# Shaping a nanobody against a cyanobacterial DUF3368 protein

The target is a DUF3368 domain-containing protein from Cyanophyceae, the cyanobacteria. The sequence used here may represent just one domain of it.

Target sequence: MGDHPAAQQVQDLSWLQVVTVNNQRLVEELQESFHLDLGESEAIALAEETKADQLLIDERAARRVALERKLPLIGTMGVLVLAKRQSLIPNVKDVLKQRQDRGTRISNHLYEQVLTLAQEI

Starting nanobody: EVQLVESGGGLVQAGGFLRLSCELRGSTFGFYETAWFRQAPGKEREFVAGMSLGPIYAEFVKGRFTISRDNAKSTVYLQMSSLKPEDTAIYFCARTNYFGFGLDPDEFQYWGRGTQVTVSS

Predicted complex (target, then binder):
């Protein structure tokens, strides 16, 4: 029996709600016809049936499918910019550096756009 | 449904000025990006400038073009100055429901019909 830090952290987050997807036919269709994984397919189906204000997706294929379905999307870079502008993190630059140090590729144009919108350049 | 209506294109001599307008109907701006793309004959559409929480510019037009937004008129403007023959293209206004700083036309779901800009030498 081992410690489950990630699972414990999720359970400790009072702002996080876990819900079940009702439209399982859509989930299956997204997996079969659009080759999305289960998590992506469930996220898209849930966003539609709950009329979610935002759906967080970074993976390119899943993003395209969600946008074709007219869902309101936000990416990780968008979350960082909003968090910075709401003073929830001190700066986006440090987070981008850590991601680049871990091998994440960020184009120079995206980097500059993100920092400009975060008001750090 | 979201609709985009461009205007302000035309014929202008090199070094001249134009102001393009893009009226957004059927939605509000919010933080979602409304952007200008352009397409010259035989070329791919390319990002020019976008407006979300603030302006974003492609490197090749930075300093010559200014994007702005008038929320009361639901309109985004592209003020183009120091125009060159290389700027000759059809200019399209586009809108995305993705807040993640996309520059790729595939991330935009709503497009205007385009307005021709021709810069003569």
């Amino acid at each position: 029996m081992g410690d489950h830090p990630a699972a414990q952290q999720v359970q400790d987050l009072s702002w996080l709600q876990v819900v079940t997807v009702n439209n399982q036919r859509l989930v299956e269709e997204l997996q079969e016809s659009f080759h999305l994984d289960l998590g992506e397919s469930e996220a898209i189906a849930l966003a539609e049936e709950t009329k979610a204000d935002q759906l967080l997706i970074d993976e390119r294929a899943a993003r395209r499918v969600a946008l074709e379905r007219k869902l309101p999307l936000i990416g990780t870079m968008g979350v960082l910019v909003l968090a910075k502008r709401q003073s929830l993190i001190p700066n986006v630059k440090d987070v981008l550096k850590q991601r680049q140090d871990r091998g994440t590729r960020i184009s120079n144009h995206l980097y500059e756009q993100v920092l400009t919108l975060a008001q750090e350049i | 449904e979201v609709q985009l209506v461009e205007s302000g294109g035309g014929l202008v001599q090199a070094g001249g000025f134009l102001r393009l307008s893009c009226e957004l109907r059927g939605s509000t701006f919010g933080f979602y990006e409304t952007a200008w793309f352009r397409q010259a004959p035989g070329k791919e559409r390319e990002f020019v400038a976008g407006m979300s929480l603030g302006p974003i510019y492609a490197e090749f037009v930075k300093g010559r073009f200014t994007i702005s937004r008038d929320n009361a008129k639901s309109t985004v403007y592209l003020q183009m100055s120091s125009l060159k023959p290389e700027d000759t293209a059809i200019y399209f206004c586009a809108r995305t429901n993705y807040f993640g700083f996309g520059l790729d036309p595939d991330e935009f779901q709503y497009w205007g019909r385009g307005t021709q800009v021709t810069v003569s030498s």

The site centers on a target loop, K70 to G75, whose backbone is available for hydrogen bonding. On one side lies a helix carrying R60, R63, R64 and L67. On the other, helices form a largely hydrophobic surface that includes G78, V81, L82, L110, V114 and L117.

The starting nanobody lays its CDR3 loop across this site, with CDR1 and CDR2 at the edges. Residues are numbered sequentially along each chain, without an antibody numbering scheme. Every structure and outcome here is computed, and none comes from measurement. Each round mutates the parent, meaning the best design so far, and is compared with it.

## CDR3 along the target loop

Round 1 makes G100W in CDR3, and predicted affinity decreases. Glycine only grazes the target, whereas tryptophan lies against target G78, L110, Q113, V114 and L117. Much of that surface already serves the binder's F101, which loses its contact with target M77. The large indole may be crowding its neighbor, so the added contacts could come at a price. The parent keeps glycine.

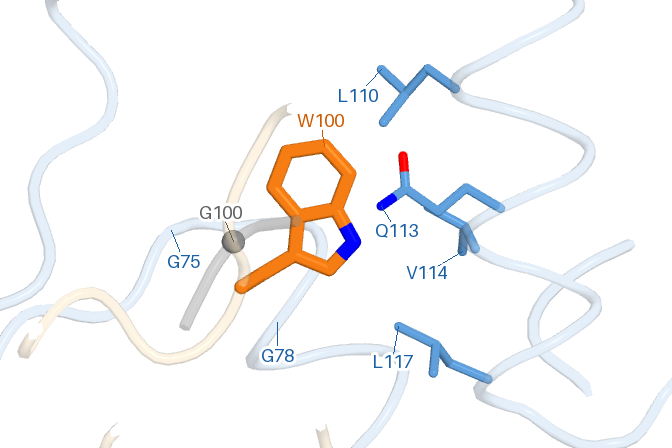
G100W is shown with the old residue in gray, the new side chain in orange, and target G75, G78, L110, Q113, V114 and L117 in blue. Only one of the repeated predictions is pictured each time, with dashes for its possible hydrogen bonds; the text follows the consensus of the predictions, so the two can differ.

Round 2 tries Q109L near the end of CDR3, and the design ranks about the same. Glutamine rests on target L67, and leucine keeps that contact while also reaching E68. Next door, the binder's Y110 loses its packing against target K70. The exchange brings no clear benefit and is not kept.

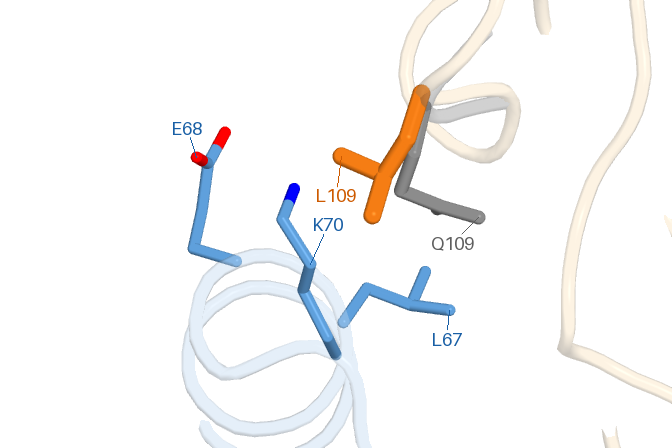
Q109L is shown beside target L67, E68 and K70.

Round 3 introduces F99V in CDR3, which the calculation favors. Both residues make backbone hydrogen bonds to target L73 and G75 and lean on I74. Phenylalanine also extends to target G78 and L82, beyond valine's reach.

With the ring gone, the binder's L53 leaves target R85 and settles onto G78 and V81, while the binder's F31 meets target L82. A plausible reading is that valine, a branched residue suited to extended backbones, preserves the pairing while making room for the other loops. F99V is carried forward.

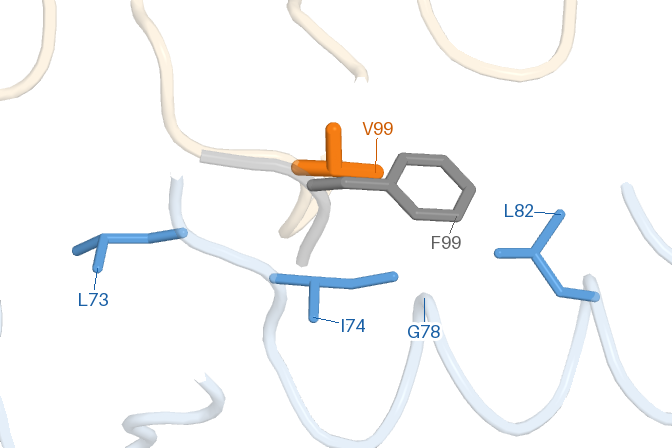
F99V is shown with target L73, I74, G78 and L82.

## The arginine-rich helix

In round 4, the CDR3 mutation E107D increases predicted affinity. Glutamate forms a salt bridge with target R63, and aspartate, one methylene shorter, keeps the bridge and also packs against that arginine. The binder's D104 gains a salt bridge to target R60 as well, although its L53 slips off target G78. The shorter acid may seat this stretch more snugly against the basic helix. E107D joins the parent.

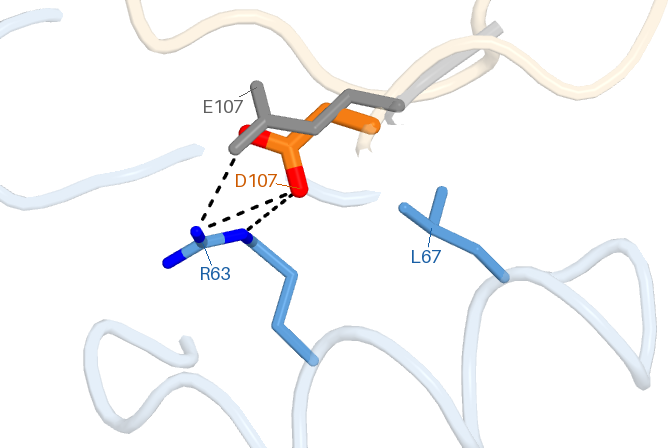
E107D is shown near target R63 and L67.

Round 5 combines A58G+L103Y+D104E, the first in CDR2 and the others in CDR3, and the design ranks better. A58 has no consistent target contact, and glycine only brushes target H109. Tyrosine at 103 gives up leucine's packing on that histidine, while glutamate at 104 trades the salt bridge with target R60 for a glancing touch.

These local changes do not explain the gain. Elsewhere, binder L53 regains target G78, and binder F101 exchanges G78 for target Q113, so the loops may be settling differently. No single mutation can take the credit, and all three are carried forward.

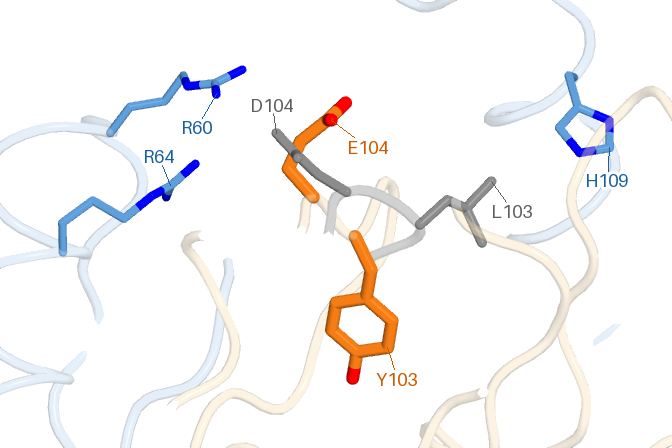
D104E and L103Y are shown with target R60, R64 and H109.

Round 6 tests Q109L on this new parent, with essentially no change in predicted affinity. Leucine adds target E68 and K70 to the L67 contact that glutamine makes. Meanwhile, the binder's D106 loses its packing and salt bridge with target R64. The changes may cancel, or each may matter little. Glutamine stays.

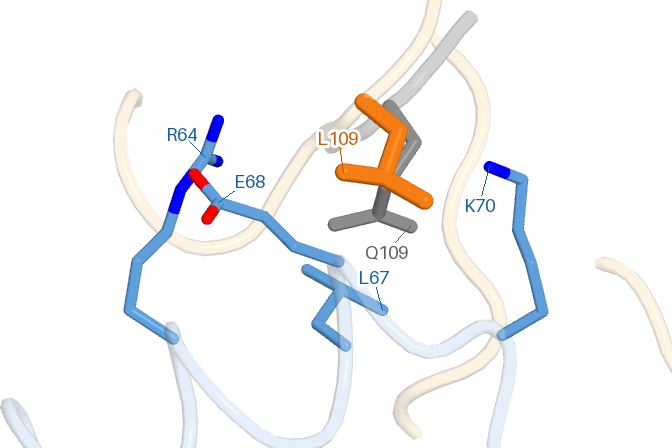
Q109L is shown with target R64, L67, E68 and K70.

Round 7 makes D106S in CDR3 and ranks about level with the parent. Aspartate lies against target R64 and pairs with its charge, while serine hardly reaches it. This suggests that the salt bridge contributes little, as often happens when water competes for surface charges. The parent is unchanged.

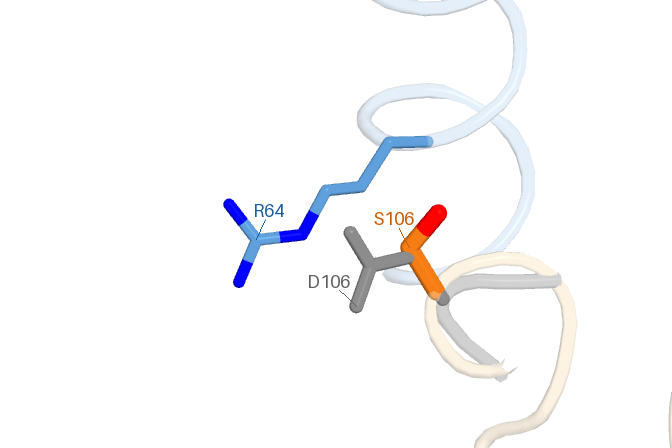
D106S is shown next to target R64.

## Where CDR3 and CDR2 share the hydrophobic surface

Round 8 brings together Y98F+V99F+Q109A in CDR3, and the calculation strongly disfavors them. Removing the hydroxyl at 98 removes a hydrogen bond to target R63, though the ring stays well packed. Alanine at 109 no longer reaches target L67.

Phenylalanine at 99 again covers target G78 and L82, and the binder's L53 loses target G78 and V81 along with its backbone hydrogen bond to R85. That fits the competition for space inferred in round 3, but the cost cannot be divided among the three mutations. None is kept.

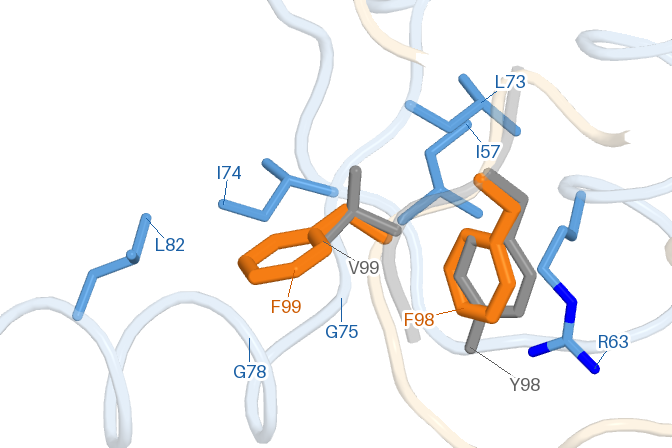
Y98F and V99F are shown with target residues including R63, L73, I74, G75, G78 and L82.

Round 9 tries F31L+V99L+Q109L, giving a design that is less likely to bind, by the model. Position 31 in CDR1 has no lasting target contact before or after, and 109 remains on target L67. Leucine at 99 preserves the backbone bonds but stretches beyond target I74 to L82. Binder L53 loses target G78, and binder F101 moves onto it while losing target L110 and Q113.

Since Q109L alone is neutral, extra bulk at 99 is a reasonable suspect, although F31L could act indirectly. The parent stands.

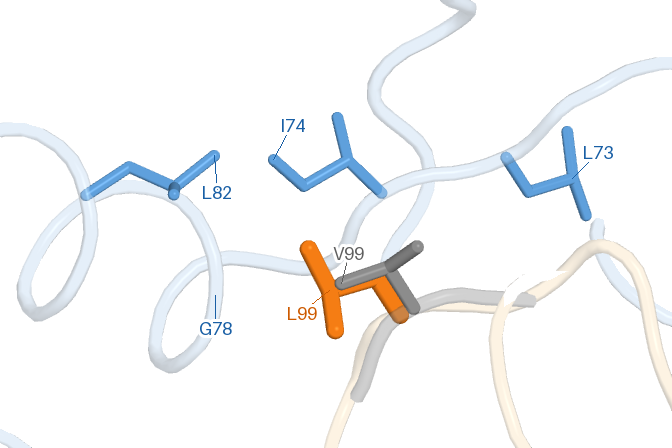
V99L is shown with target L73, I74, G78 and L82.

Round 10 applies L53A+I56R+D106L across CDR2 and CDR3, and predicted affinity falls sharply. The binder's L53 had covered target G78, V81 and L82, but alanine instead sits against target E112. Arginine at 56 swaps isoleucine's contact with target Q113 for packing and a hydrogen bond at H109. Leucine at 106 still touches target R64, without the salt bridge.

The whole nanobody adopts a different pose, so these are more than local substitutions. Losing the hydrophobic side chain at 53 may help unseat it, though that mutation is not tested alone. All three are discarded.

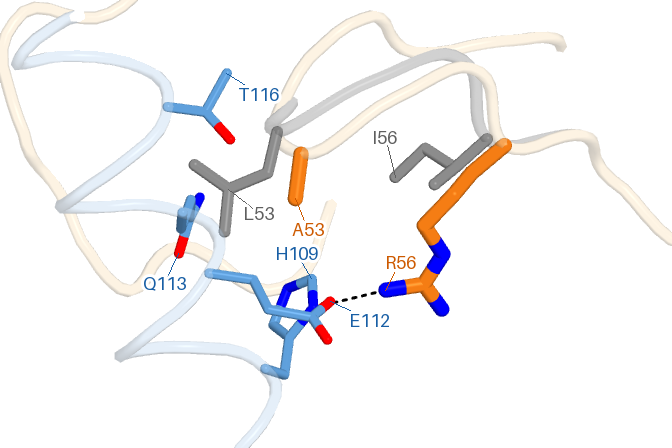
L53A and I56R are shown with target H109, E112, Q113 and T116, with the old binder laid onto the new pose.

## The rim of the interface

Round 11 shortens a CDR3 side chain with Q109N, and the calculation has no clear preference. Glutamine's packing on target L67 gives way to a hydrogen bond from asparagine to that residue's backbone. Together with the leucine results, this suggests a position that accepts either polar or hydrophobic contact. The parent retains Q109.

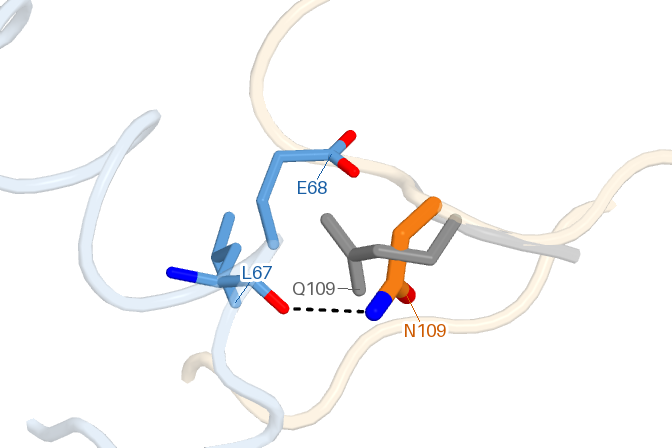
Q109N is shown beside target L67 and E68.

Round 12 makes P55T in CDR2, and the design ranks far worse. Proline and threonine both just skim target L117, and the one contact lost is between binder F101 and target Q113. The contacts do not account for so large a drop. Proline restricts its own backbone and may hold CDR2 in a useful shape that threonine cannot maintain. Proline stays.

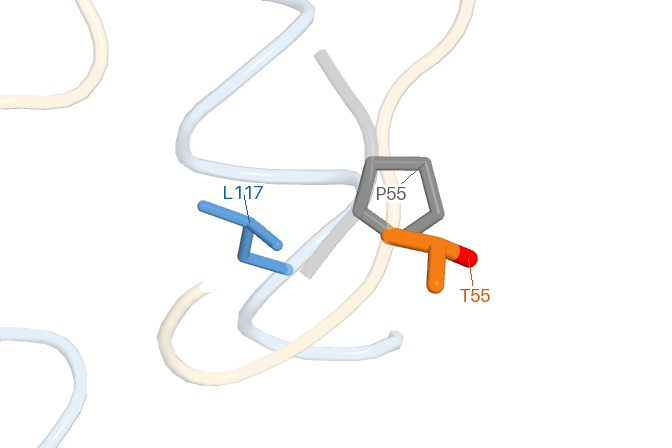
P55T is shown near target L117.

## CDR3 from the central loop to the arginines

Round 13 restores three starting residues with V99F+Y103L+E104D, and the model finds binding much less likely. Leucine at 103 packs against target H109 and Q113, and aspartate at 104 recovers its salt bridge with target R60. Yet phenylalanine at 99 again occupies target G78 and L82, while binder L53 loses both of those contacts and the one with V81.

The recurring displacement of L53 points toward the ring at 99, without isolating it here. The recovered contacts are not enough to rescue the combination, and it is dropped.

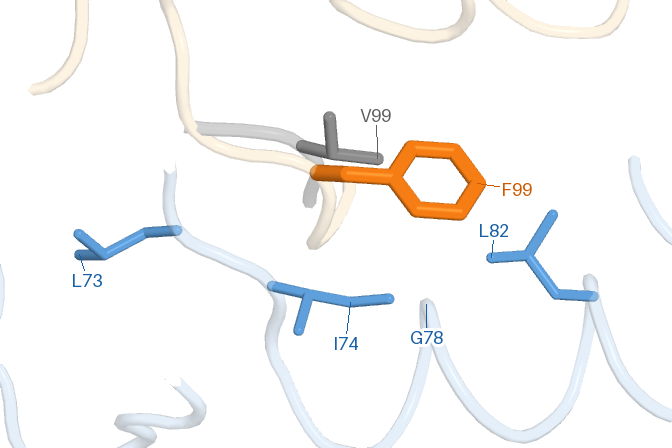
V99F is shown with target L73, I74, G78 and L82.

Round 14 tests Y57W+V99I+E104V, which the calculation disfavors. In CDR2, tryptophan keeps the hydrogen bonds that tyrosine makes to target H109 and Q113, as these involve backbone. Valine at 104 loses a faint contact with target R60. Isoleucine at 99 makes the same contacts as valine.

As in round 9, however, binder F101 replaces L53 at target G78 and loses target L110 and Q113. Even one extra carbon at 99 may disturb the shared packing, though the other mutations could contribute. The parent is retained.

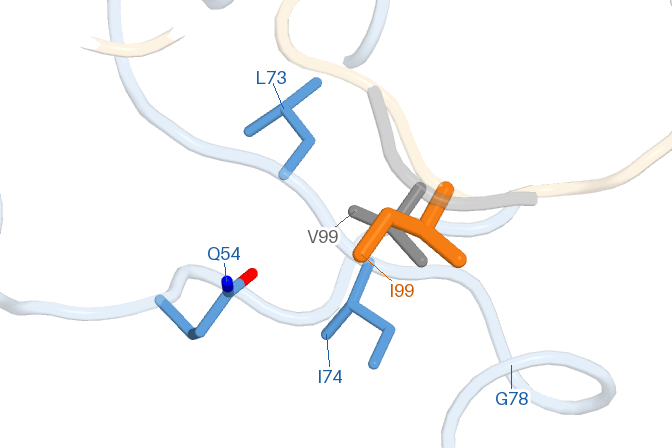
V99I is shown with target Q54, L73, I74 and G78.

Round 15 introduces D106W in CDR3, and predicted affinity holds about steady. Tryptophan gives up the salt bridge to target R64 and spreads across R60, R63 and R64. Aromatic rings can sit comfortably against arginines, but serine does about as well here with almost no contact. The position appears permissive, and the mutation is not adopted.

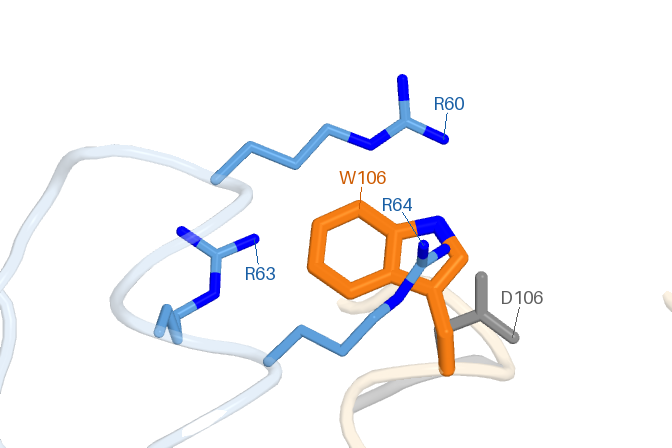
D106W is shown with target R60, R63 and R64.

## The interface as a whole

The best design is the one made in round 5, carrying A58G+F99V+L103Y+D104E+E107D. In the calculation, it ranks far better than the starting nanobody, and its interface is predicted with confidence.

Final sequence: EVQLVESGGGLVQAGGFLRLSCELRGSTFGFYETAWFRQAPGKEREFVAGMSLGPIYGEFVKGRFTISRDNAKSTVYLQMSSLKPEDTAIYFCARTNYVGFGYEPDDFQYWGRGTQVTVSS

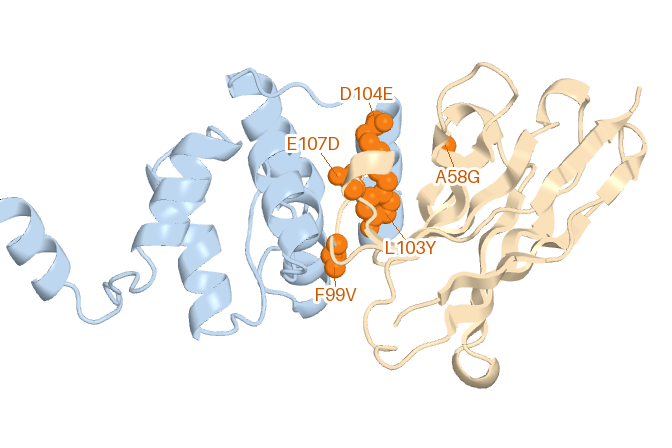
The whole final complex is shown with the target in pale blue, the binder in pale orange, and the side chains that differ from the start as orange spheres.

The predictions favor a binder that pairs its backbone with the target loop, through N97 and V99, and fits side chains closely on either side. Binder Y98 lays an aromatic ring against target R63, L67, L73 and I74 and hydrogen-bonds to R63. Binder F101 covers the hydrophobic surface around target M77, V81, L110, V114 and L117. From CDR2, hydrophobic L53 meets target G78, V81 and L82, while I56 and Y57 engage the helix bearing target Q113.

The clearest predicted preferences are for compact valine over phenylalanine at binder position 99, aspartate over glutamate at 107, glycine over tryptophan at 100, and proline over threonine at 55. G58, Y103 and E104 are supported only as a group. Positions 106 and 109 tolerate varied side chains, with no predicted gain from any single mutation tried.

The calculations argue against adding bulk at 99 or 100, giving up the proline at 55, or using the combination that shrinks L53 and puts a charge at 56. They favor leaving CDR2 and CDR3 room to pack together, even when a larger side chain would touch more of the target.